The starting design was a 92-residue minibinder, modelled against a bacterial DUF3850 domain-containing protein.

Target sequence: MKKHMLKIYPEFFEAVLSGDKPFEVRDNFRRDFQKGDQVCLIEFDPYLPLVVGPNDGQSGRSIVADISYVTGFEQKEGYVVIGLKNIRAGATT

Starting design: MPIQLVLRDPETGEEMYINIYKRGGRYRVTLDDDNPGPYERVFIDPNISKEERKELKKLVKEVYEDLKKEENPDERALKKLKRALKKLEELD

The predicted pose of the binder on its target:
């Protein structure tokens, strides 16, 4: 079981957290997403006013979920859809 | 649209990433392989055209100078940008 740390824009963060969007479309470059892996979706907005430090652009909120399904069917080359289950708020930082 | 630079780090020999976001005349840089949305991936290797090398050198210099204006800039980002510029110059 691999754990993936992924950034997500605020509007999609809200959609996933609410349960409306129980999936993510991601470039699979170097990631090798697999069913049974875990994802941590870090709320990130690089376009907010500058905040100094390695967490620049992060709200401190996160979502933790399990990958239930992975498919590249009809996706742009290199992209996959990952299905999400057990979606829950992660630790605040 | 953000740009991800991908190259073999001349100091470590490992693959390295520089993600460049532009907002309000300023730049923000992240160094992981992850982008939350659409982006353009650019490999800095011998296959890159002379015109693209020139444009990337200009971009990398602009980003470096912009980040350096900060009172306490991210030194890791500055170092990686310098390595990317060195690699682009080596391809000349």
């Amino acid at each position: 079981m691999k754990k993936h740390m992924l950034k997500i824009y605020p509007e999609f963060f809200e959609a996933v957290l609410s349960g409306d969007k129980p999936f993510e479309v991601r470039d699979n470059f170097r990631r090798d997403f697999q069913k049974g892996d875990q994802v941590c979706l870090i709320e990130f907005d690089p376009y907010l006013p500058l905040v100094v430090g390695p967490n620049d652009g992060q709200s401190g909120r996160s979502i933790v979920a399990d990958i239930s399904y992975v498919t590249g069917f009809e996706q742009k080359e290199g992209y996959v859809v990952i299905g999400l289950k057990n979606i829950r708020a992660g630790a605040t930082t | 649209m953000p740009i991800q630079l991908v190259l073999r780090d001349p100091e470590t020999g490992e693959e390295m990433y520089i993600n460049i976001y532009k907002r309000g005349g300023r730049y923000r840089v992240t160094l992981d392989d992850d982008n939350p949305g659409p982006y353009e991936r650019v490999f800095i290797d011998p296959n890159i055209s002379k015109e693209e090398r020139k444009e990337l050198k200009k971009l990398v210099k602009e980003v470096y100078e912009d980040l350096k204006k900060e009172e306490n800039p991210d030194e890791r980002a500055l170092k990686k940008l310098k390595r990317a510029l060195k690699k682009l110059e080596e391809l000349d």

The binder presented a β-sheet and its loops to the target. One side of the interface was largely nonpolar, around the target's Phe44, Pro46 and Tyr47. The other was rich in salt bridges, involving the target's Lys7, Arg26, Asp27, Arg30 and Arg31. All structures and outcomes here come from computation, not from measurements of binding. Each mutant carried substitutions in the binder and was compared with the running best, initially the starting design.

## Mutant 1: Asn35Ser

Asn35, in a binder loop, only grazed the target's Arg26. Serine was predicted to destabilize the complex. It made the same faint contact, but neighbouring Asp34 lost its salt bridge to the target's Arg26 and rearranged its hydrogen bonds, suggesting that asparagine helped shape the loop.

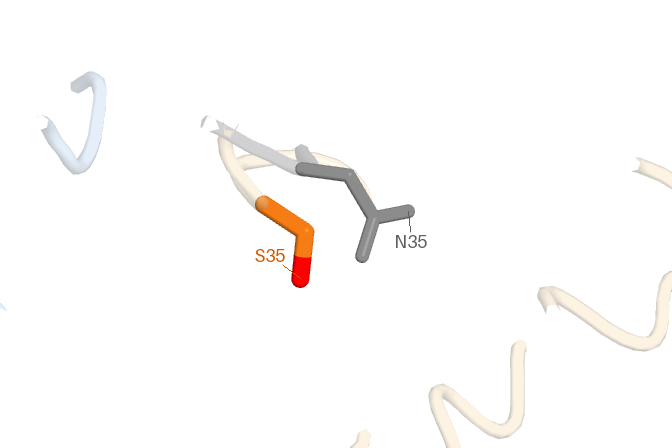
Asn35Ser, with no target residue near enough to draw; close-ups show old side chains in gray, new ones in orange and target residues in blue. Each close-up shows one of several predicted models, with close polar atoms joined by dashes; a bond that most other predictions lack is treated as absent in the text.

## Mutant 2: Pro36Phe

Pro36, in the same loop, nestled against the target's Lys7, Ile8, Tyr9 and Phe44. Phenylalanine was predicted to destabilize the complex severely. No reliable binding arrangement emerged, perhaps because a large, rotatable ring could not replace compact, rigid proline.

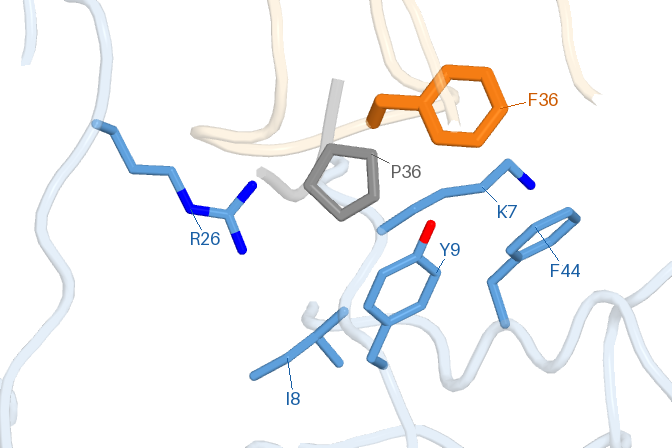
Pro36Phe beside the target's Lys7, Ile8, Tyr9 and Phe44.

## Mutant 3: Glu15Lys + Asp33Phe

Glu15, on the binder's second strand, formed a salt bridge with the target's Arg30, and loop residue Asp33 formed one with the target's Arg31. The prediction was a much less stable complex, with no dependable pose. Both acidic partners had gone at once, so neither substitution could be singled out.

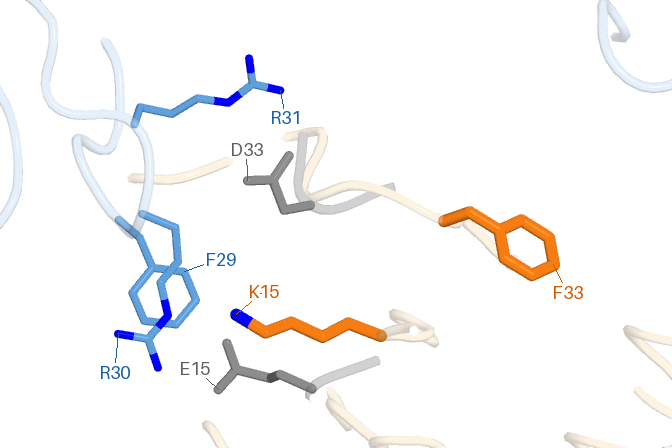
Glu15Lys + Asp33Phe, overlaid on the earlier pose near the target's Arg30 and Arg31.

## Mutant 4: Arg41Tyr + Glu70Ile

Arg41, on the fourth strand, paired with the target's Asp27 and lay against its Phe29, while loop residue Glu70 touched the target's Leu50. Together, the substitutions were predicted to be strongly destabilizing. The binder's placement became uncertain. Losing the salt bridge may have mattered, though the two changes were not separated.

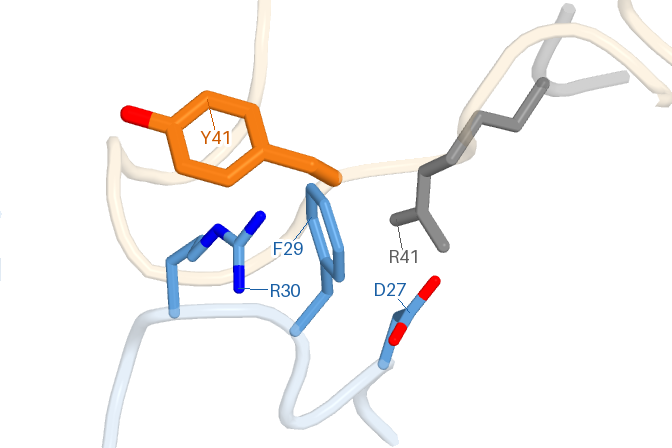
Arg41Tyr, overlaid on the earlier pose beside the target's Asp27, Phe29 and Arg30.

## Mutant 5: Ile18Leu

Ile18, on the second strand, had no consistent contact with the target. Leucine brought a large predicted loss of stability and no convincing pose. Contacts did not explain this, although β-branched isoleucine generally suits strands better and may have supported the sheet.

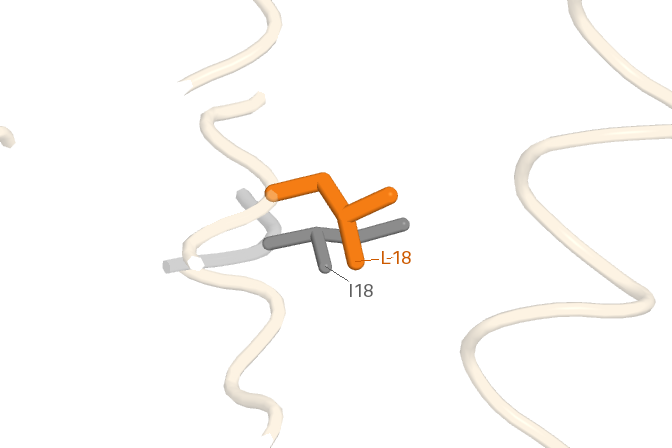
Ile18Leu, overlaid on the earlier pose, with no target residue close enough to show.

## Mutant 6: Pro36Ile

This mutant returned to the proline resting on the target's Lys7, Ile8, Tyr9 and Phe44. Isoleucine was predicted to destabilize the complex greatly, again leaving the pose unresolved. With two different hydrophobic replacements faring badly, proline's shape and backbone restraint seemed more important than greasiness alone.

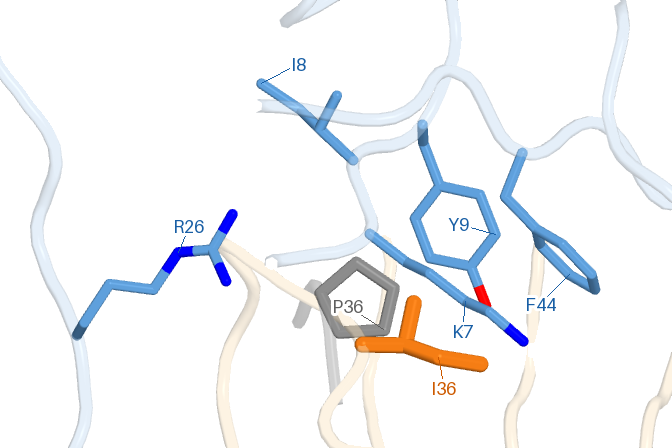
Pro36Ile among the target's Lys7, Ile8, Tyr9 and Phe44.

## Mutant 7: Asp33Ser

Asp33 supplied the salt bridge to the target's Arg31. With serine, the modelled complex was less stable. The short, neutral side chain only brushed that arginine, and the binder's Asp34 took up the pairing, apparently without fully compensating.

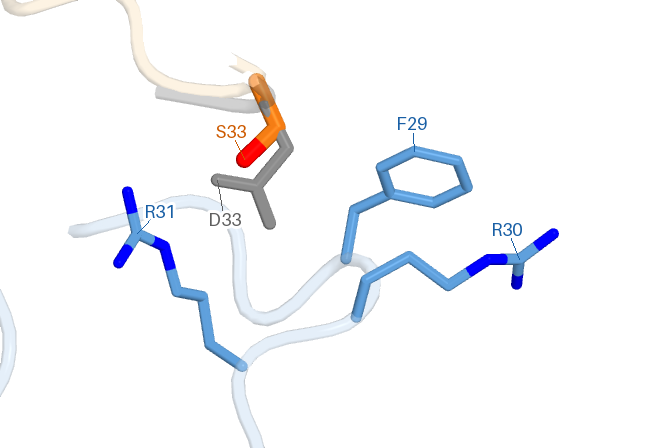
Asp33Ser near the target's Phe29, Arg30 and Arg31.

## Mutant 8: Tyr21Leu + Asp34Ile

Tyr21, on the second strand, lay against the target's Phe44, Pro46 and Tyr47. Loop residue Asp34 touched the target's Leu6, hydrogen-bonded with its Lys7, and formed salt bridges to its Lys7 and Arg26. Predicted stability fell sharply, and no trustworthy pose remained. Removing the aromatic ring, the charge or both could have been responsible.

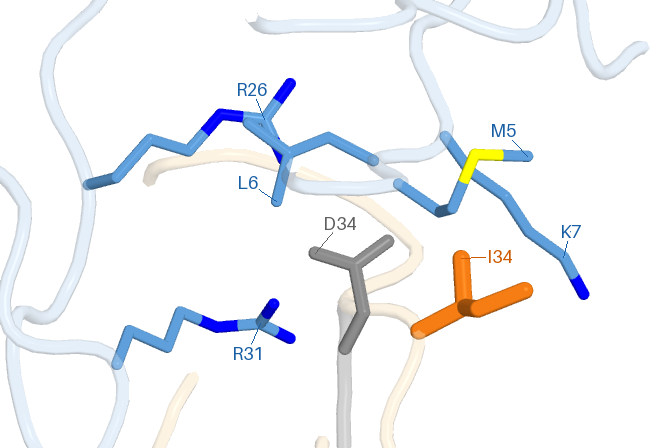
Asp34Ile beside the target's Leu6, Lys7, Arg26 and Arg31.

## Mutant 9: Arg23Ala + Gly25Asn

Arg23, on the second strand, rested on the target's Tyr47 and Leu48, while Gly25, in the following loop, made no lasting contact. The pair was predicted to stabilize the complex, and this mutant became the running best. Ala23 kept the contact with the target's Tyr47, and Asn25 stayed clear of the interface. A small nonpolar group may have suited this hydrophobic patch, or asparagine may have favored the turn.

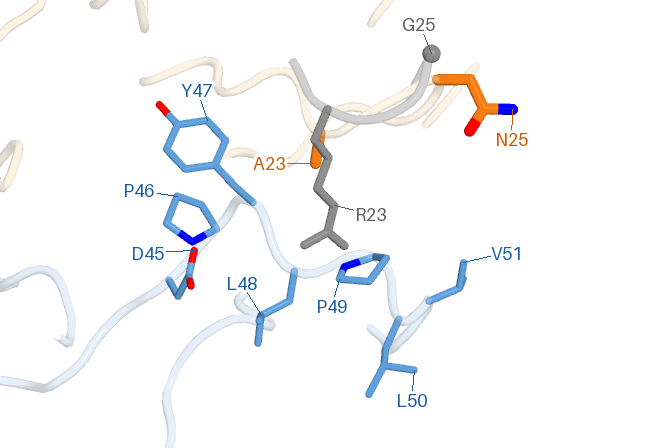
Arg23Ala + Gly25Asn beside the target's loop from Asp45 to Val51.

## Mutant 10: Pro2Trp + Pro73Leu

Both loop prolines were peripheral: Pro2 skimmed the target's Tyr9 and Tyr47, and Pro73 its Pro54. Replacing them was predicted to destabilize the complex heavily, and the binder found no clear placement. Such faint contacts offered little explanation, but added bulk or looser backbones may have contributed.

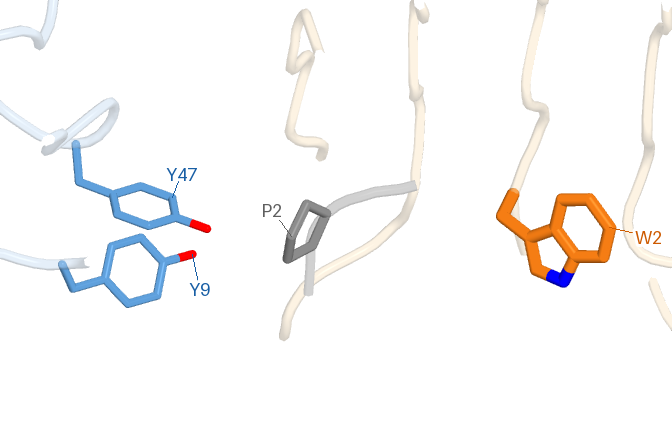
Pro2Trp, overlaid on the earlier pose near the target's Tyr9 and Tyr47.

## Mutant 11: Lys22Glu

Lys22, on the second strand, made only glancing contact with the target's Tyr47. Reversing its charge left predicted stability essentially unchanged, and the running best stood. Glutamate was just as marginal a contact, although the binder's Tyr17 now met the target's Phe29. The sign of this charge seemed unimportant.

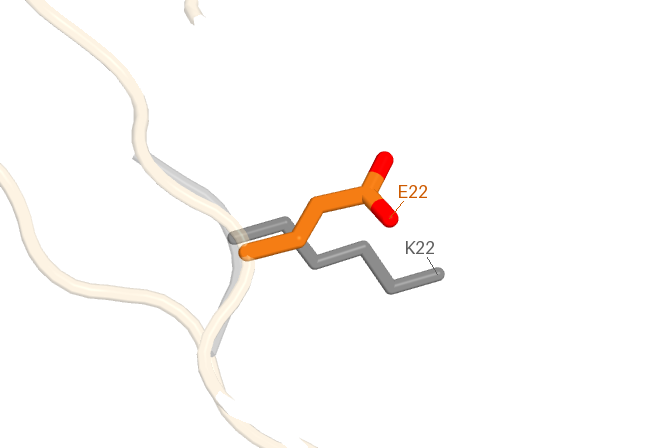
Lys22Glu, with no target residue within drawing range.

## Mutant 12: Arg28Trp

From the third strand, Arg28 packed against the target's Pro46, hydrogen-bonded to the backbone of its Leu48 and Leu50, and paired with its Asp56. Tryptophan was predicted to destabilize the complex. It lay against the target's Pro46, Asp56 and Gly57, but that packing apparently could not replace arginine's hydrogen bonds and charge.

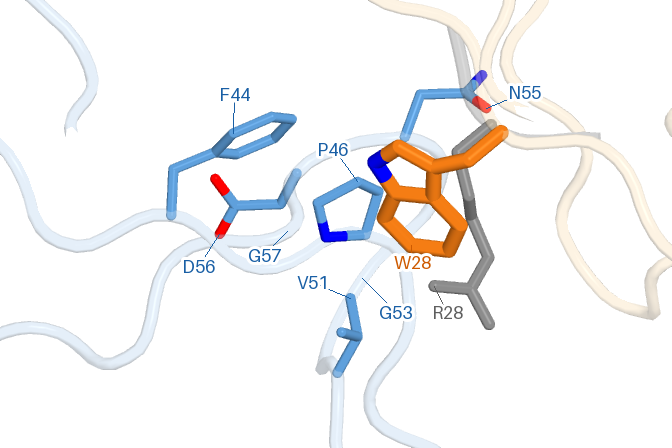
Arg28Trp near the target's Pro46, Asp56 and Gly57.

## Mutant 13: Glu15Arg

Glu15 still formed its salt bridge with the target's Arg30. Arginine was predicted to stabilize the complex, and it joined Ala23 and Asn25 in the new running best. Arg15 paired with the target's Asp27 and packed against its Phe29, while the binder's Glu14 took over the bridge to the target's Arg30.

Some contacts faded, including binder Thr30 with target Phe44 and binder Tyr39 with target Asp27. The gain probably came from adding a charge pair while a neighbour preserved the old one. It also suggested that positive charge at position 15 was not in itself the problem in mutant 3.

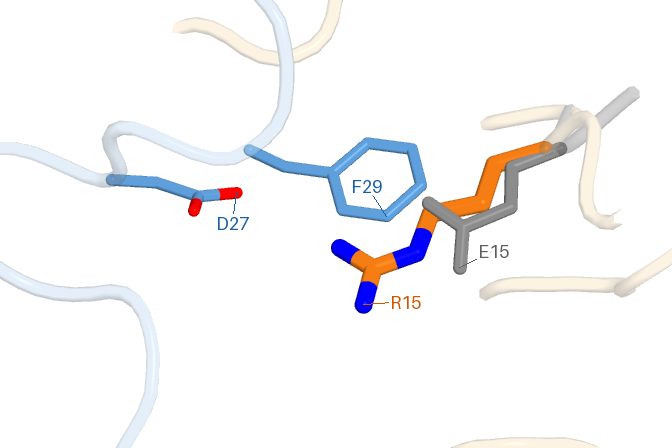
Glu15Arg beside the target's Asp27 and Phe29, with the old binder overlaid on the new pose.

## Mutant 14: Lys22Ile + Asn35Ser

Lys22 still grazed the target's Tyr47, and Asn35 now hydrogen-bonded through its backbone to the target's Arg26. This combination was predicted to be far less stable. Both contacts survived and others appeared, but the binder's Arg15 left the target's Phe29, and its Asp34 lost packing on the target's Leu6 and a hydrogen bond to the Lys7 backbone. The loop disturbance recalled mutant 1, though Ile22 could also have contributed.

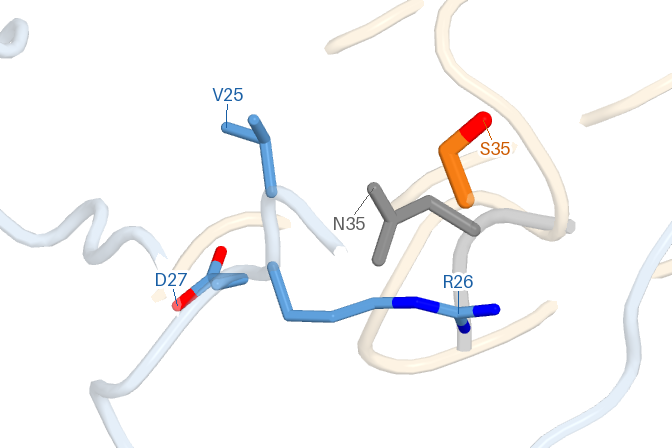
Asn35Ser beside the target's Val25, Arg26 and Asp27.

## Mutant 15: Asp34Met

Asp34 packed against the target's Leu6 and Lys7, hydrogen-bonded to the Lys7 backbone, and formed salt bridges with the target's Lys7 and Arg26. Methionine was predicted to destabilize the complex substantially. The pose shifted, and Met34 settled on the target's Lys7, Ile8, Tyr9 and Phe44, while the binder's Pro36 lost part of its hold on that patch. The carboxylate had probably kept the loop in register.

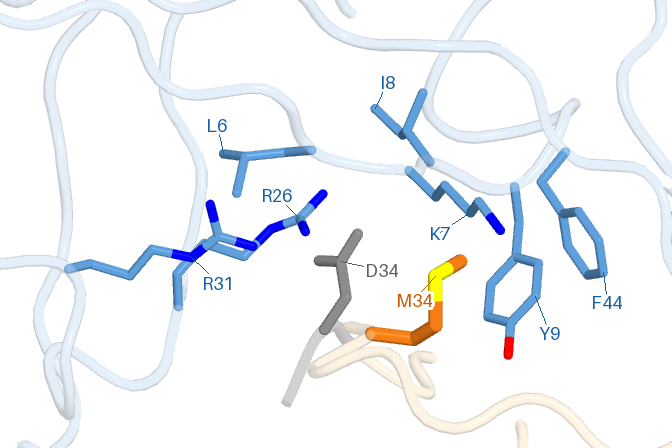
Asp34Met among the target's Lys7, Ile8, Tyr9, Arg26 and Phe44.

## Mutant 16: Arg28Phe

In the running best, Arg28 hydrogen-bonded to the backbone of the target's Pro46, Leu48 and Pro49, packed against its Pro46 and Leu50, and paired with its Asp56. A steep drop in predicted stability followed the substitution, with no credible pose. Phenylalanine has neither charge nor side-chain hydrogen-bond donors, which likely left the target loop unsatisfied.

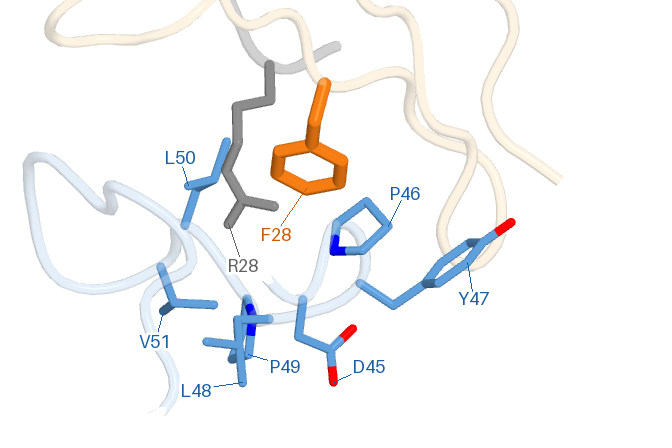
Arg28Phe beside the target's loop from Asp45 to Val51.

## Mutant 17: Lys22Ile

Here Lys22, with its faint contact to the target's Tyr47, was replaced alone. Isoleucine was predicted to destabilize the complex severely, leaving the placement uncertain. The contacts gave no explanation. Since glutamate had been tolerated, the position may prefer a long polar side chain of either charge.

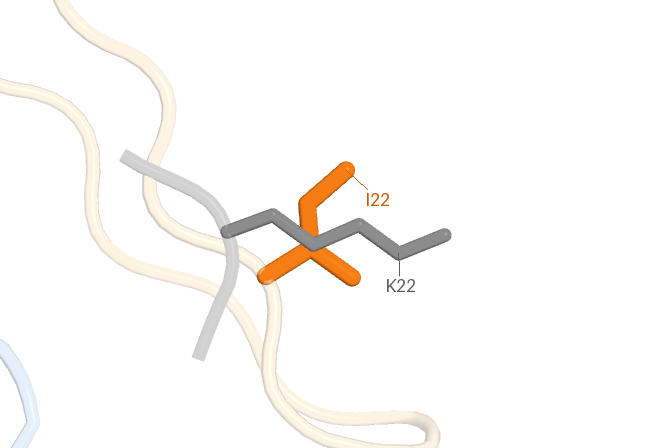
Lys22Ile, with no target residue near enough to appear.

## Mutant 18: Glu14Arg + Tyr17Phe

On the second strand, Glu14 paired with the target's Arg30, while Tyr17 lightly touched the target's Asp27 and Phe29. The result was a large predicted destabilization. Phe17 packed against the target's Phe29 and Arg30, but Arg14 found no stable partner, and the binder's Arg15 lost its bridge to the target's Asp27. A disrupted charge network was a plausible cause, though neither substitution was tested alone.

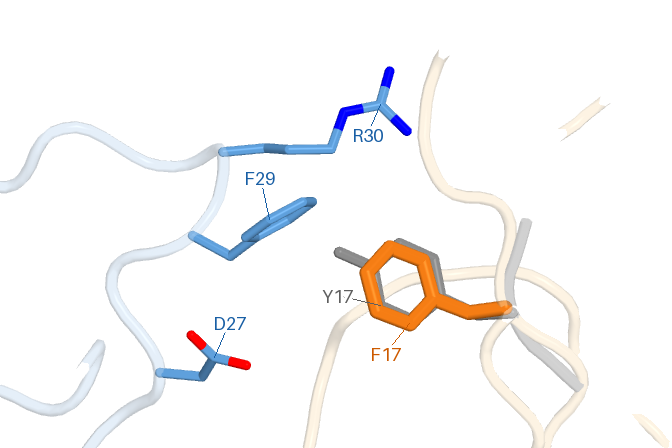
Tyr17Phe near the target's Asp27, Phe29 and Arg30.

## Mutant 19: Arg28Phe + Asn35Ser

Arg28 held the target's Pro46 to Leu50 loop and its Asp56, while the Asn35 backbone bonded to the target's Arg26. Changing both was predicted to destabilize the complex greatly, and no reliable pose was found. Arg28Phe alone had done the same, and serine offered no rescue.

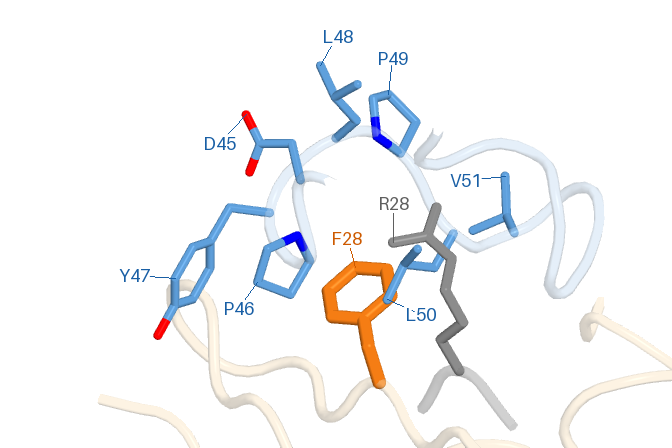
Arg28Phe alongside the target's Pro46, Leu48, Pro49 and Leu50.

## What the predictions favor

The best design overall was mutant 13, carrying Glu15Arg + Arg23Ala + Gly25Asn. It had a confidently modelled interface and was predicted to form a far more stable complex than the starting design.

Final design: MPIQLVLRDPETGERMYINIYKAGNRYRVTLDDDNPGPYERVFIDPNISKEERKELKKLVKEVYEDLKKEENPDERALKKLKRALKKLEELD

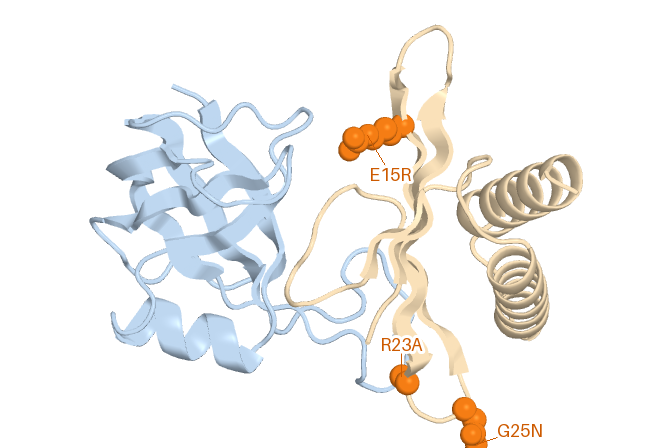
The final complex, with the target in pale blue, the binder in pale orange and side chains that differ from the start as orange spheres.

The predictions favor a binder that matches the target's charges locally. Acidic binder residues at 14 and 32 to 34 faced the target's Arg30, Lys7, Arg31 and Arg26, while binder arginines at 15 and 41 met its Asp27. Arginine was also preferred at binder position 28, where it could bond to both the target's loop backbone and its Asp56.

For packing, they favor proline at binder position 36, against the target's Lys7 to Tyr9 and Phe44, with asparagine just before it. The binder's Tyr21 and Ala23 covered the patch around the target's Tyr47, though neither was tested alone.

The predictions argue against aromatic rings at binder position 28, hydrophobic replacements at 34 or 36, and serine at 33 or 35. They also favor keeping isoleucine at 18 and a polar residue at 22, even though these positions had little or no contact with the target.